# Reading a nanobody interface with an S4 domain protein

The target is an RNA-binding S4 domain-containing protein from the Terrabacteria group, possibly just one domain of it.

Target sequence: MRVDKYLQISQLVRRRVMAQRLCDAGRIQINERRAKPAAPVAVGDVLDVNLGERRLRVRVLHLPASPREAARTAPFEILDQERTGRWP

Starting nanobody sequence: QVQLVESGGGLVQAGGSLRLSCAASGSISDIFLSGWYRQAPGKERELVAAILGDFIIIYADSVKGRFTISRDNAKNTVYLQMNSLKPEDTAVYYCNFVILGDVPDVVLPQDYWGKGTPVTVSS

Predicted starting complex, target first:
């Protein structure tokens, strides 16, 4: 499954076009490597989402077939939420 | 531009309750995160509760079972219901919105913070 689709179907990012833009802006890493929108996601991968002044890290638990499946069984576990800089 | 207006703080006795509100005004597109952080004197700002996307909810362990976060998407307003308050909950509470921009050439998450709402819990 493409990472841009995974971000949308797991409901981390509401719209797939925004997931693609985050990837293109270098805001998404898979296993500490910058990911293009088409980059494959596998179970056990660590996704890093750079939100500017903080980042969110999650471990992939499964690849949902639908947003409904993602809502019933968590597709990832949250590893941490760290600041990338000082408070504003 | 987005502006945040917080309300609901104040002084309360231990065991009491407060409800914080934070209304986001302006042109709101995709909300990635909305929630509450707090900072006690001499400590770093810490997460209290957040909603990721539309319904993934995170709580700090210290507030689980006592605090409830919710959001009214029609009003772009996030709420924190704080029950069974303890003196260690005393802090300035800041609401936070992380909004994904809609401009094609600028895809930076925009981090918005309220000015802070003091909460004091007396023993």
């Amino acid at each position: 499954m493409r990472v841009d689709k995974y971000l949308q179907i797991s409901q981390l990012v509401r719209r797939r076009v925004m997931a693609q833009r985050l990837c293109d802006a270098g805001r998404i890493q898979i296993n500490e490597r910058r990911a293009k929108p088409a980059a494959p996601v596998a179970v056990g991968d660590v996704l890093d989402v750079n939100l500017g002044e903080r980042r969110l890290r999650v471990r992939v638990l499964h690849l949902p077939a639908s947003p409904r499946e993602a809502a019933r069984t968590a597709p990832f576990e949250i590893l941490d939420q760290e600041r990338t800089g000082r408070w504003p | 531009q987005v502006q945040l207006v917080e309300s609901g703080g104040g002084l309360v006795q231990a065991g009491g309750s407060l409800r914080l509100s934070c209304a986001a005004s302006g042109s709101i597109s995709d909300i990635f995160l909305s929630g509450w952080y707090r900072q006690a004197p001499g400590k770093e700002r810490e997460l209290v509760a957040a909603i990721l996307g539309d319904f993934i909810i995170i709580y700090a362990d210290s507030v689980k079972g006592r605090f409830t976060i919710s959001r009214d998407n029609a009003k772009n307003t996030v709420y924190l219901q704080m029950n069974s308050l303890k003196p260690e909950d005393t802090a300035v509470y800041y609401c936070n919105f992380v909004i994904l921009g809609d401009v094609p050439d600028v895809v930076l998450p925009q981090d918005y913070w309220g000015k802070g709402t003091p909460v004091t819990v007396s023993s």

All structures and binding effects here come from computation, not experiment. Both chains are numbered sequentially, without an antibody numbering scheme, and changes always refer to the binder.

Initially, the binder's CDR1 loop sets Phe32 against target Leu12, Val13, Val49, Leu51 and Leu56, while Asp30 pairs with target Arg15. CDR2 reaches target Gln11, Phe76 and Ile78, and CDR3 covers the helix bearing target Met18, Arg21 and Leu22. Framework residues meet target Arg54 and Trp87.

## Trial 1: Asp30Glu

Problem: Does Asp30Glu improve or worsen predicted binding?

Solution: It improves it greatly and becomes the running best. Glutamate keeps the salt bridge to target Arg15, packs against Arg14 and hydrogen-bonds to the backbone of both. Its extra methylene probably lets the carboxylate reach this loop's backbone.

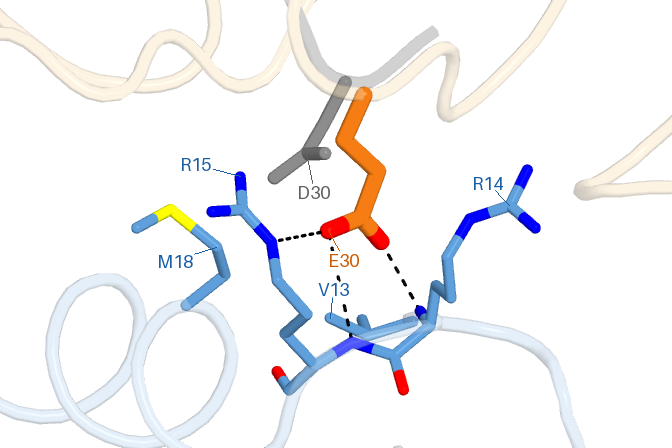
Asp30Glu beside target Arg14 and Arg15, with the old side chain gray, the new one orange and target residues blue. The close-ups each come from a single predicted structure, whose polar contacts are dashed; the text counts only contacts that most of the models share.

## Trial 2: Phe32Met, Ile58Trp, Leu108Gly

Problem: After Phe32Met, Ile58Trp and Leu108Gly, does predicted binding go down?

Solution: Yes, sharply. Met32 meets target Leu22 and Leu51 but leaves most of phenylalanine's hydrophobic patch. Trp58 trades target Ile78 for Trp87, and Gly108 gives up packing on target Met18 and Arg21. Lost nonpolar contact is a plausible cause, though no change is isolated.

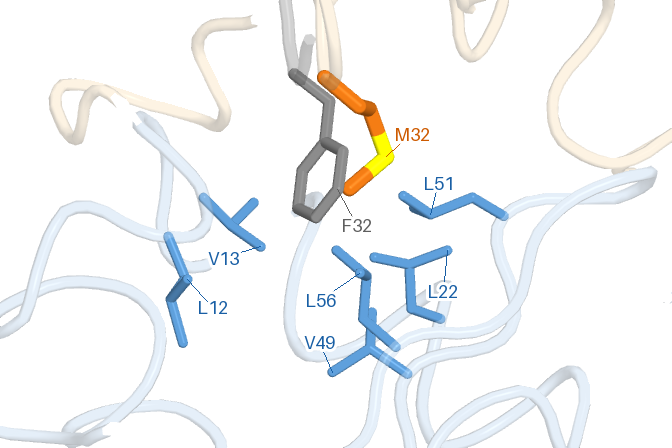
Phe32Met with target Leu12, Leu22 and Leu51.

## Trial 3: Phe32Ser, Ile58Phe

Problem: Is the Phe32Ser, Ile58Phe variant predicted to bind worse than the running best?

Solution: Yes, it is worse. Small, polar serine only grazes target Leu12 and Leu51, probably leaving the patch underfilled. Phe58 may also contribute, moving from target Ile78 to Gln81.

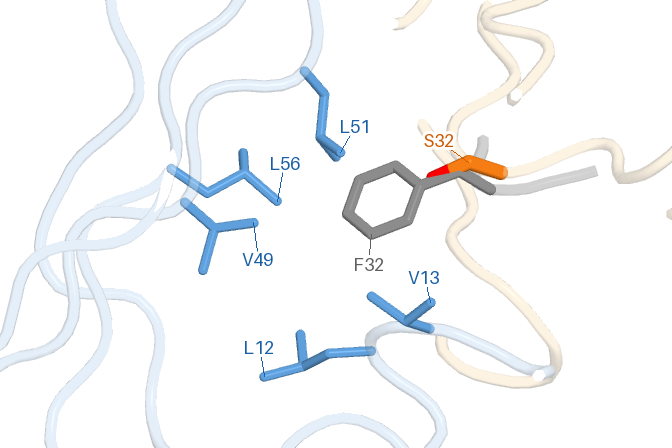
Phe32Ser with target Leu12, Val49 and Leu51.

## Trial 4: Ser29Tyr

Problem: Would you expect Ser29Tyr to loosen the binder's hold?

Solution: Yes, the modelled hold loosens greatly. Serine in CDR1 only brushes target Arg15. Tyrosine packs on target Met18, but binder Asp102 loses its salt bridge to Arg15, and binder Phe32 and Leu52 lose some packing. The ring seems to unsettle neighbouring contacts.

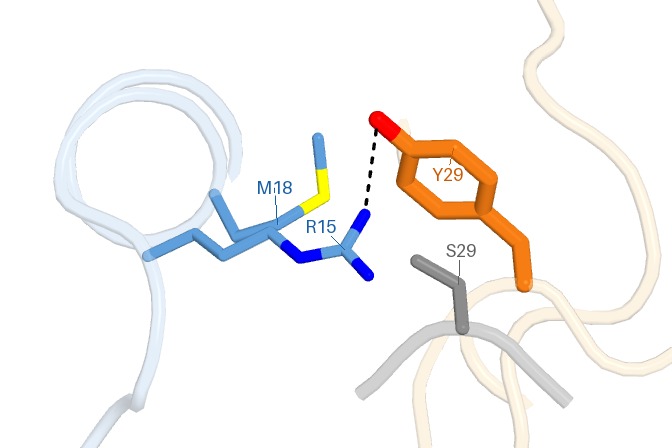
Ser29Tyr near target Arg15 and Met18.

## Trial 5: Leu52Glu, Pro104Thr, Pro109Val

Problem: Judge Leu52Glu, Pro104Thr and Pro109Val: does predicted binding drop?

Solution: Yes, it drops, and the binder docks differently. Glu52 leaves target Leu12 and Leu56 for a salt bridge with Arg27. Val109 forms backbone hydrogen bonds with target Leu12 and Arg14, while Thr104 makes no lasting contact. A charge may suit leucine's oily site poorly, but the new pose obscures individual effects.

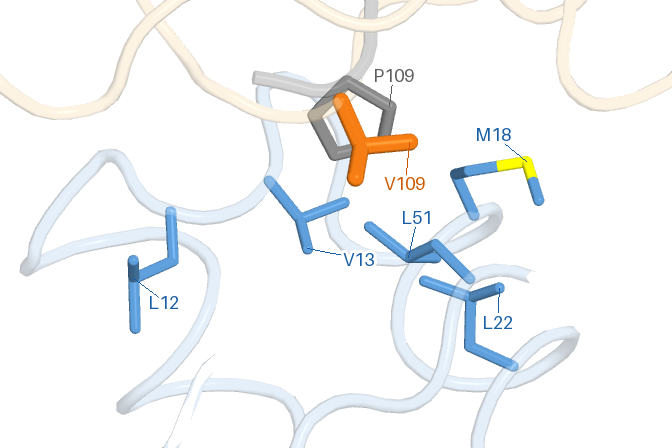
Pro109Val near target Leu12, Val13 and Leu51, with the old binder laid onto the new pose.

## Trial 6: Asp54Gln, Phe55Ile

Problem: Do Asp54Gln and Phe55Ile improve or worsen predicted binding?

Solution: They improve it, and both carry forward. In CDR2, Asp54 only skims target Arg14, whereas Gln54 packs on Arg14 and Gln11 and forms a backbone-to-backbone hydrogen bond with Gln11. Ile55 keeps target Gln11 and adds Ala71. The loop appears to seat more closely, through either change or both.

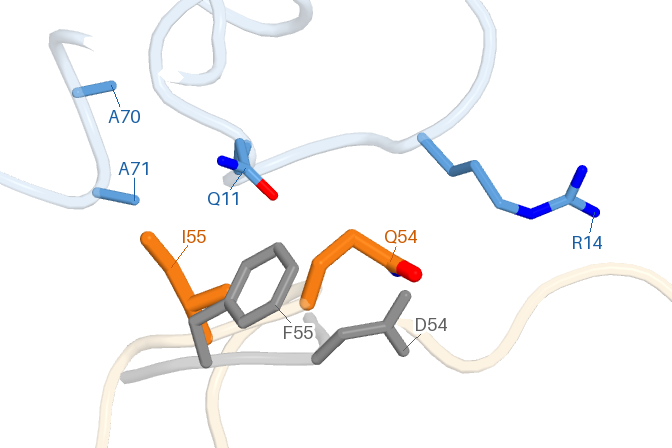
Asp54Gln and Phe55Ile with target Gln11, Arg14 and Ala71.

## Trial 7: Ile58Val, Val98Ile, Asp105Gly

Problem: After Ile58Val, Val98Ile and Asp105Gly, does predicted binding go down?

Solution: No, it goes up, and all three join the running best. In CDR3, Ile98 packs on target Leu51 and Arg54, which valine only grazes. Val58 eases away from target Ile78, and position 105 has no stable contact either way. Better filling at 98 is a possible explanation, unproven within this group.

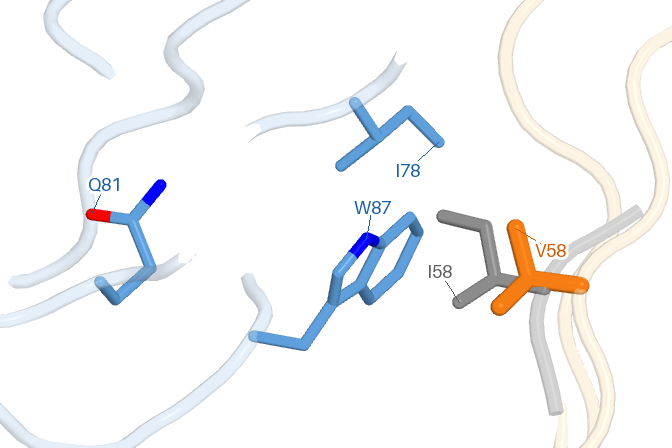
Ile58Val near target Ile78, Gln81 and Trp87.

## Trial 8: Asp111Glu

Problem: Is the Asp111Glu variant predicted to bind worse than the running best?

Solution: No, it is about equivalent, and is not kept. Either acid in this CDR3 position pairs with target Arg54. Glutamate also approaches the like-charged target Glu53, and binder Asp102 loses its bridge to target Arg15, so extra length brings no apparent advantage.

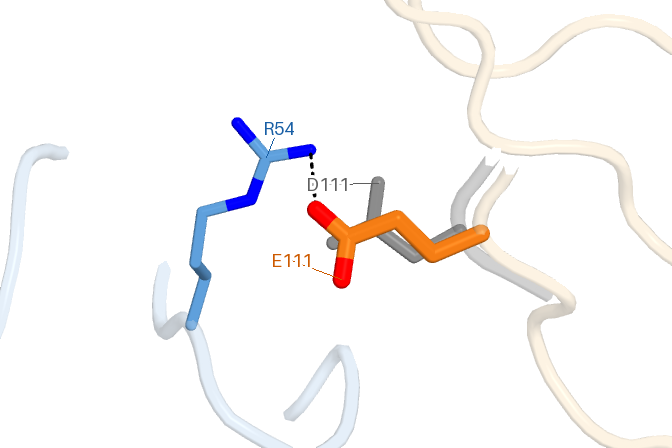
Asp111Glu beside target Arg54.

## Trial 9: Leu33Pro, Gly53Tyr, Pro109Tyr

Problem: Would you expect Leu33Pro, Gly53Tyr and Pro109Tyr to loosen the hold?

Solution: Yes, the predicted hold loosens greatly. In the running best, Leu33 rests on target Trp87, Gly53 lies near target Gln11 and Leu12, and Pro109 meets target Arg27 and Leu51. The variant has no reliable pose, so contacts cannot explain the result. Swapping prolines and glycines may distort the loops.

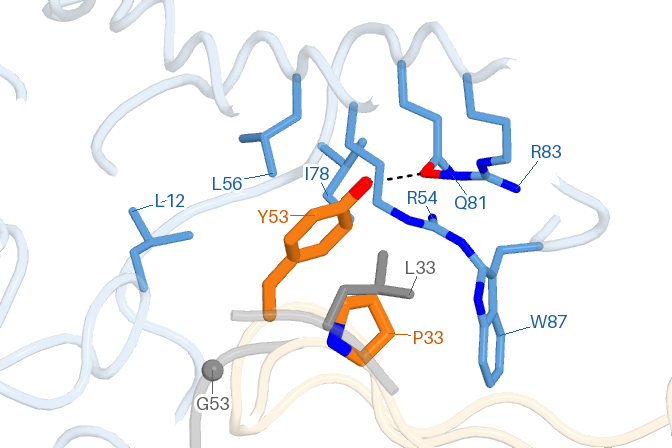
Gly53Tyr and Leu33Pro with target Leu12, Leu56 and Trp87.

## Trial 10: Ser29Trp, Glu30Gln

Problem: Judge Ser29Trp with Glu30Gln: does predicted binding drop?

Solution: Yes, steeply. Trp29 keeps serine's backbone hydrogen bond to target Arg14. Neutral Gln30 loses the salt bridge to target Arg15 and the hydrogen bonds to that loop's backbone. The missing charge probably matters, though bulk at 29 could also be responsible.

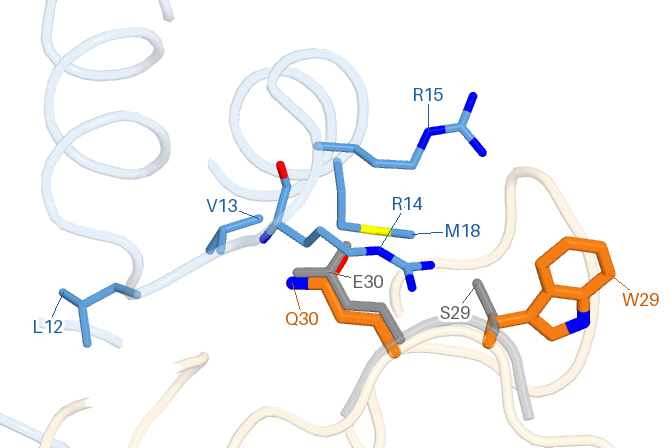
Glu30Gln and Ser29Trp near target Arg14, Arg15 and Met18.

## Trial 11: Leu52Trp

Problem: Does Leu52Trp improve or worsen predicted binding?

Solution: It worsens it greatly. Leucine nestles against target Leu12, Leu56 and Trp87. Tryptophan reaches further, hydrogen-bonding to target Gln81, but the pose shifts and binder Phe32 loses target Leu12 and Leu56. The large ring apparently gains its contacts at a neighbour's expense.

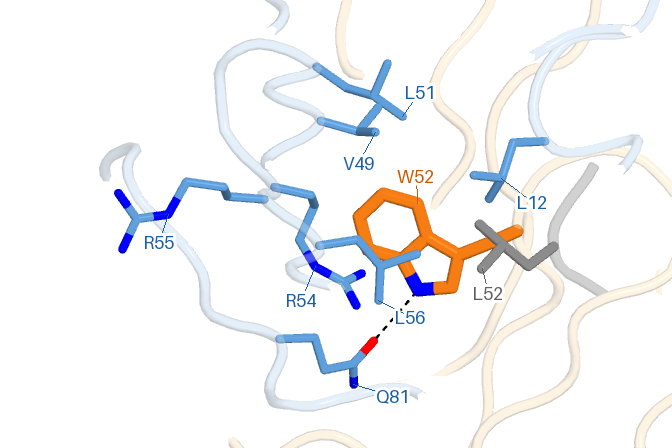
Leu52Trp among target Leu12, Leu56 and Gln81.

## Trial 12: Glu30Asp, Val58Ile, Ile98Val

Problem: After Glu30Asp, Val58Ile and Ile98Val, does predicted binding go down?

Solution: Yes, it goes down. Asp30 forms salt bridges with target Arg14 and Arg15 but loses glutamate's packing and its bonds to their backbone. Val98 withdraws from target Leu51, while Ile58 gains packing on target Ile78 and Trp87. Together with trial 1, this suggests that position 30 needs reach as well as charge.

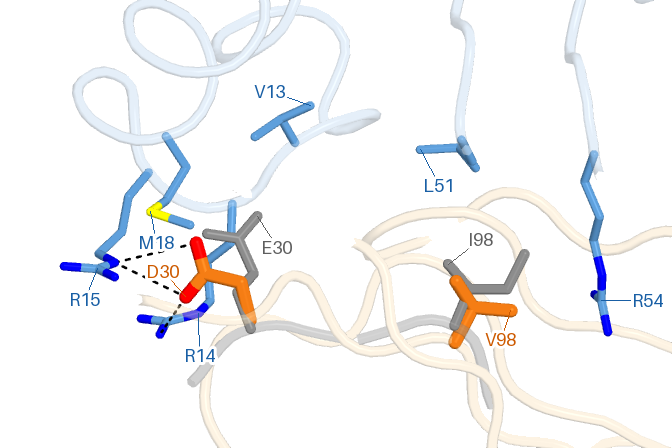
Glu30Asp and Ile98Val with target Arg14, Arg15, Leu51 and Arg54.

## Trial 13: Ala50Thr, Leu52Tyr, Asp111Phe

Problem: Is the Ala50Thr, Leu52Tyr, Asp111Phe variant predicted to bind worse than the running best?

Solution: Yes, it is worse. Thr50 just reaches target Gln81, and Tyr52 hydrogen-bonds to it while losing target Leu12 and Trp87. Phe111 exchanges the salt bridge with target Arg54 for packing on Leu51 and Glu53. Either exchange could be costly.

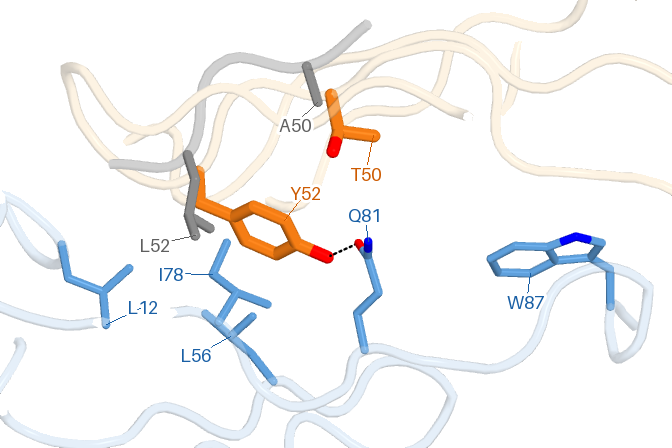
Leu52Tyr and Ala50Thr near target Leu12, Leu56 and Gln81.

## Trial 14: Ser29Ile, Leu52Tyr, Leu100Phe

Problem: Would you expect Ser29Ile, Leu52Tyr and Leu100Phe to loosen the hold?

Solution: Yes, the computed hold is much looser. Ile29 loses the backbone hydrogen bond to target Arg14, Tyr52 again trades target Leu12 for Gln81, and Phe100 keeps target Met18 but not Leu22. Binder Glu30 also loses its salt bridge. The damage may be shared.

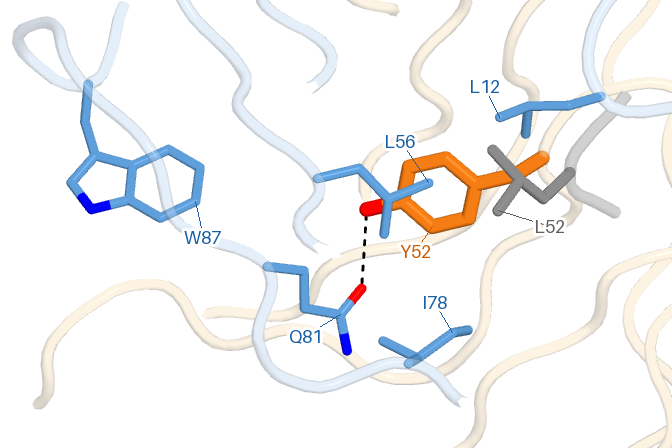
Leu52Tyr with target Leu56, Gln81 and Trp87.

## Trial 15: Leu52His

Problem: Judge Leu52His: does predicted binding drop?

Solution: Yes, heavily. Histidine hydrogen-bonds to the backbone of target Gln11 and Leu12 but leaves Leu56 and Trp87. The pose shifts, and binder Phe32 loses target Leu12 and Val13. As with the other replacements here, new polar contacts seem a poor substitute for leucine's fit.

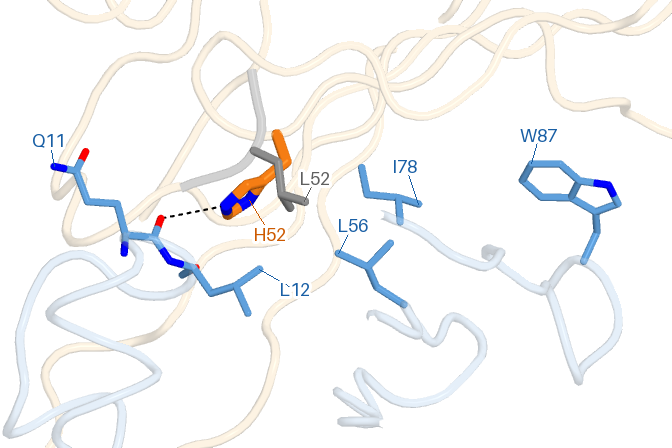
Leu52His near target Gln11, Leu12 and Leu56.

## Trial 16: Phe32Ala

Problem: Does Phe32Ala improve or worsen predicted binding?

Solution: It worsens it. Alanine retains target Leu51 but cannot reach Leu12, Val13, Val49 or Leu56. This lone change supports what the methionine and serine variants suggest: the patch favors a ring that spans it.

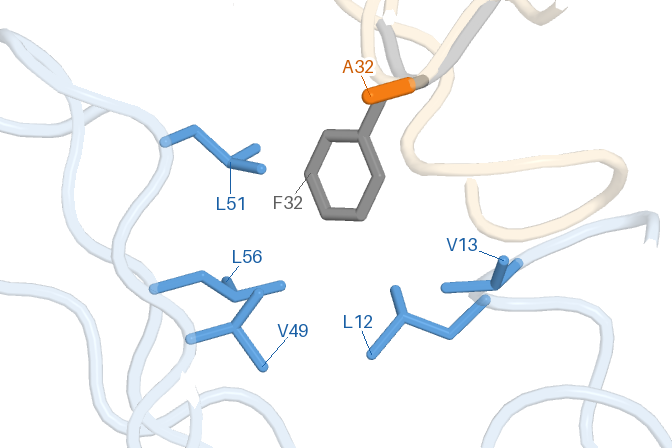
Phe32Ala with target Leu12, Val13, Val49, Leu51 and Leu56.

## Trial 17: Asn96Trp, Pro109Trp

Problem: After Asn96Trp and Pro109Trp, does predicted binding go down?

Solution: Yes, a long way. Trp96 packs on target Arg54 and Pro88, but the hydrogen bonds to Arg54 from binder Asn96 and Tyr37 both disappear. Trp109 keeps target Leu51 and loses Arg27. Bulk at either CDR3 position may disrupt this region.

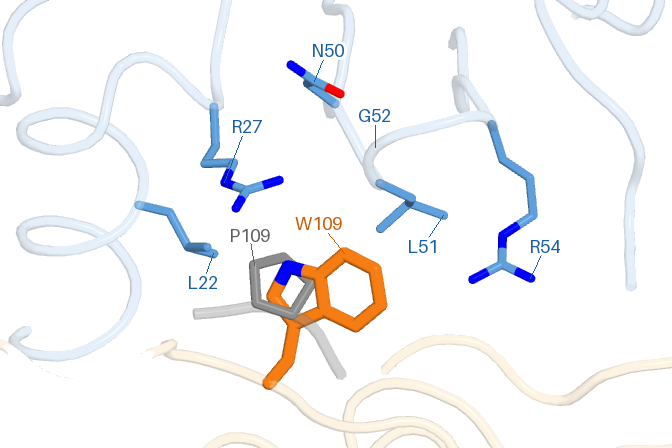
Pro109Trp near target Arg27, Leu51 and Arg54.

## Trial 18: Ser29Asn, Leu100Pro, Asp102Asn

Problem: Is the Ser29Asn, Leu100Pro, Asp102Asn variant predicted to bind worse than the running best?

Solution: Yes, much worse. Asn29 loses its hold on target Arg14, and Pro100 loses target Leu22. Asp102 pairs with target Arg15 and Arg21, whereas neutral Asn102 makes no lasting contact. Lost charge pairing is one likely contributor.

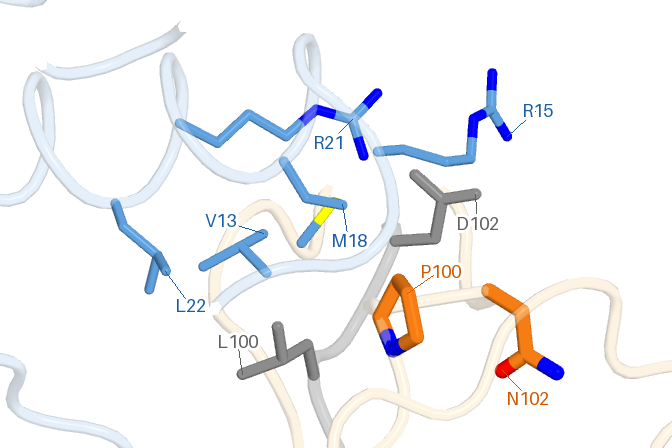
Leu100Pro and Asp102Asn with target Arg15, Met18, Arg21 and Leu22.

## The resulting design

The best design overall comes from trial 7 and carries Asp30Glu, Asp54Gln, Phe55Ile, Ile58Val, Val98Ile and Asp105Gly. It is predicted to bind far better than the start, with a confidently modelled interface.

Final sequence: QVQLVESGGGLVQAGGSLRLSCAASGSISEIFLSGWYRQAPGKERELVAAILGQIIIVYADSVKGRFTISRDNAKNTVYLQMNSLKPEDTAVYYCNFIILGDVPGVVLPQDYWGKGTPVTVSS

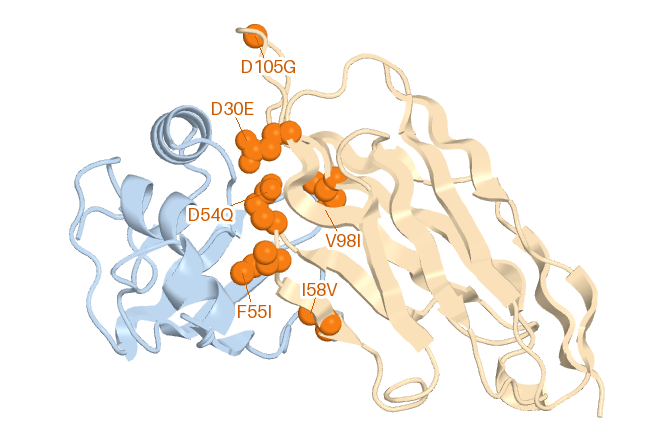
The whole final complex, with the target pale blue, the binder pale orange and side chains that differ from the start as orange spheres.

## What this target wants from a binder

The predictions favor a closely fitted hydrophobic centre: binder Phe32 across target Leu12, Val13, Val49, Leu51 and Leu56, with binder Leu52 alongside. With less certainty, they favor Ile98 against target Leu51, Leu100 against target Met18 and Leu22, and Gln54 with Ile55 around target Gln11.

Around that centre, they favor acids facing the target's arginines. Binder position 30 prefers glutamate, which reaches both target Arg15 and the loop's backbone. Binder Asp102 pairs with target Arg15 and Arg21, and either acid serves at 111 opposite target Arg54, which also hydrogen-bonds to binder Tyr37 and Asn96.

They disfavor shrinking Phe32, putting rings or charge at 52, and enlarging Ser29. Variants that neutralize the acids, replace Pro109 or add bulk at 53 or 96 also fare worse, though always alongside other changes. On this target, a new contact tends to help only when the surrounding fit survives.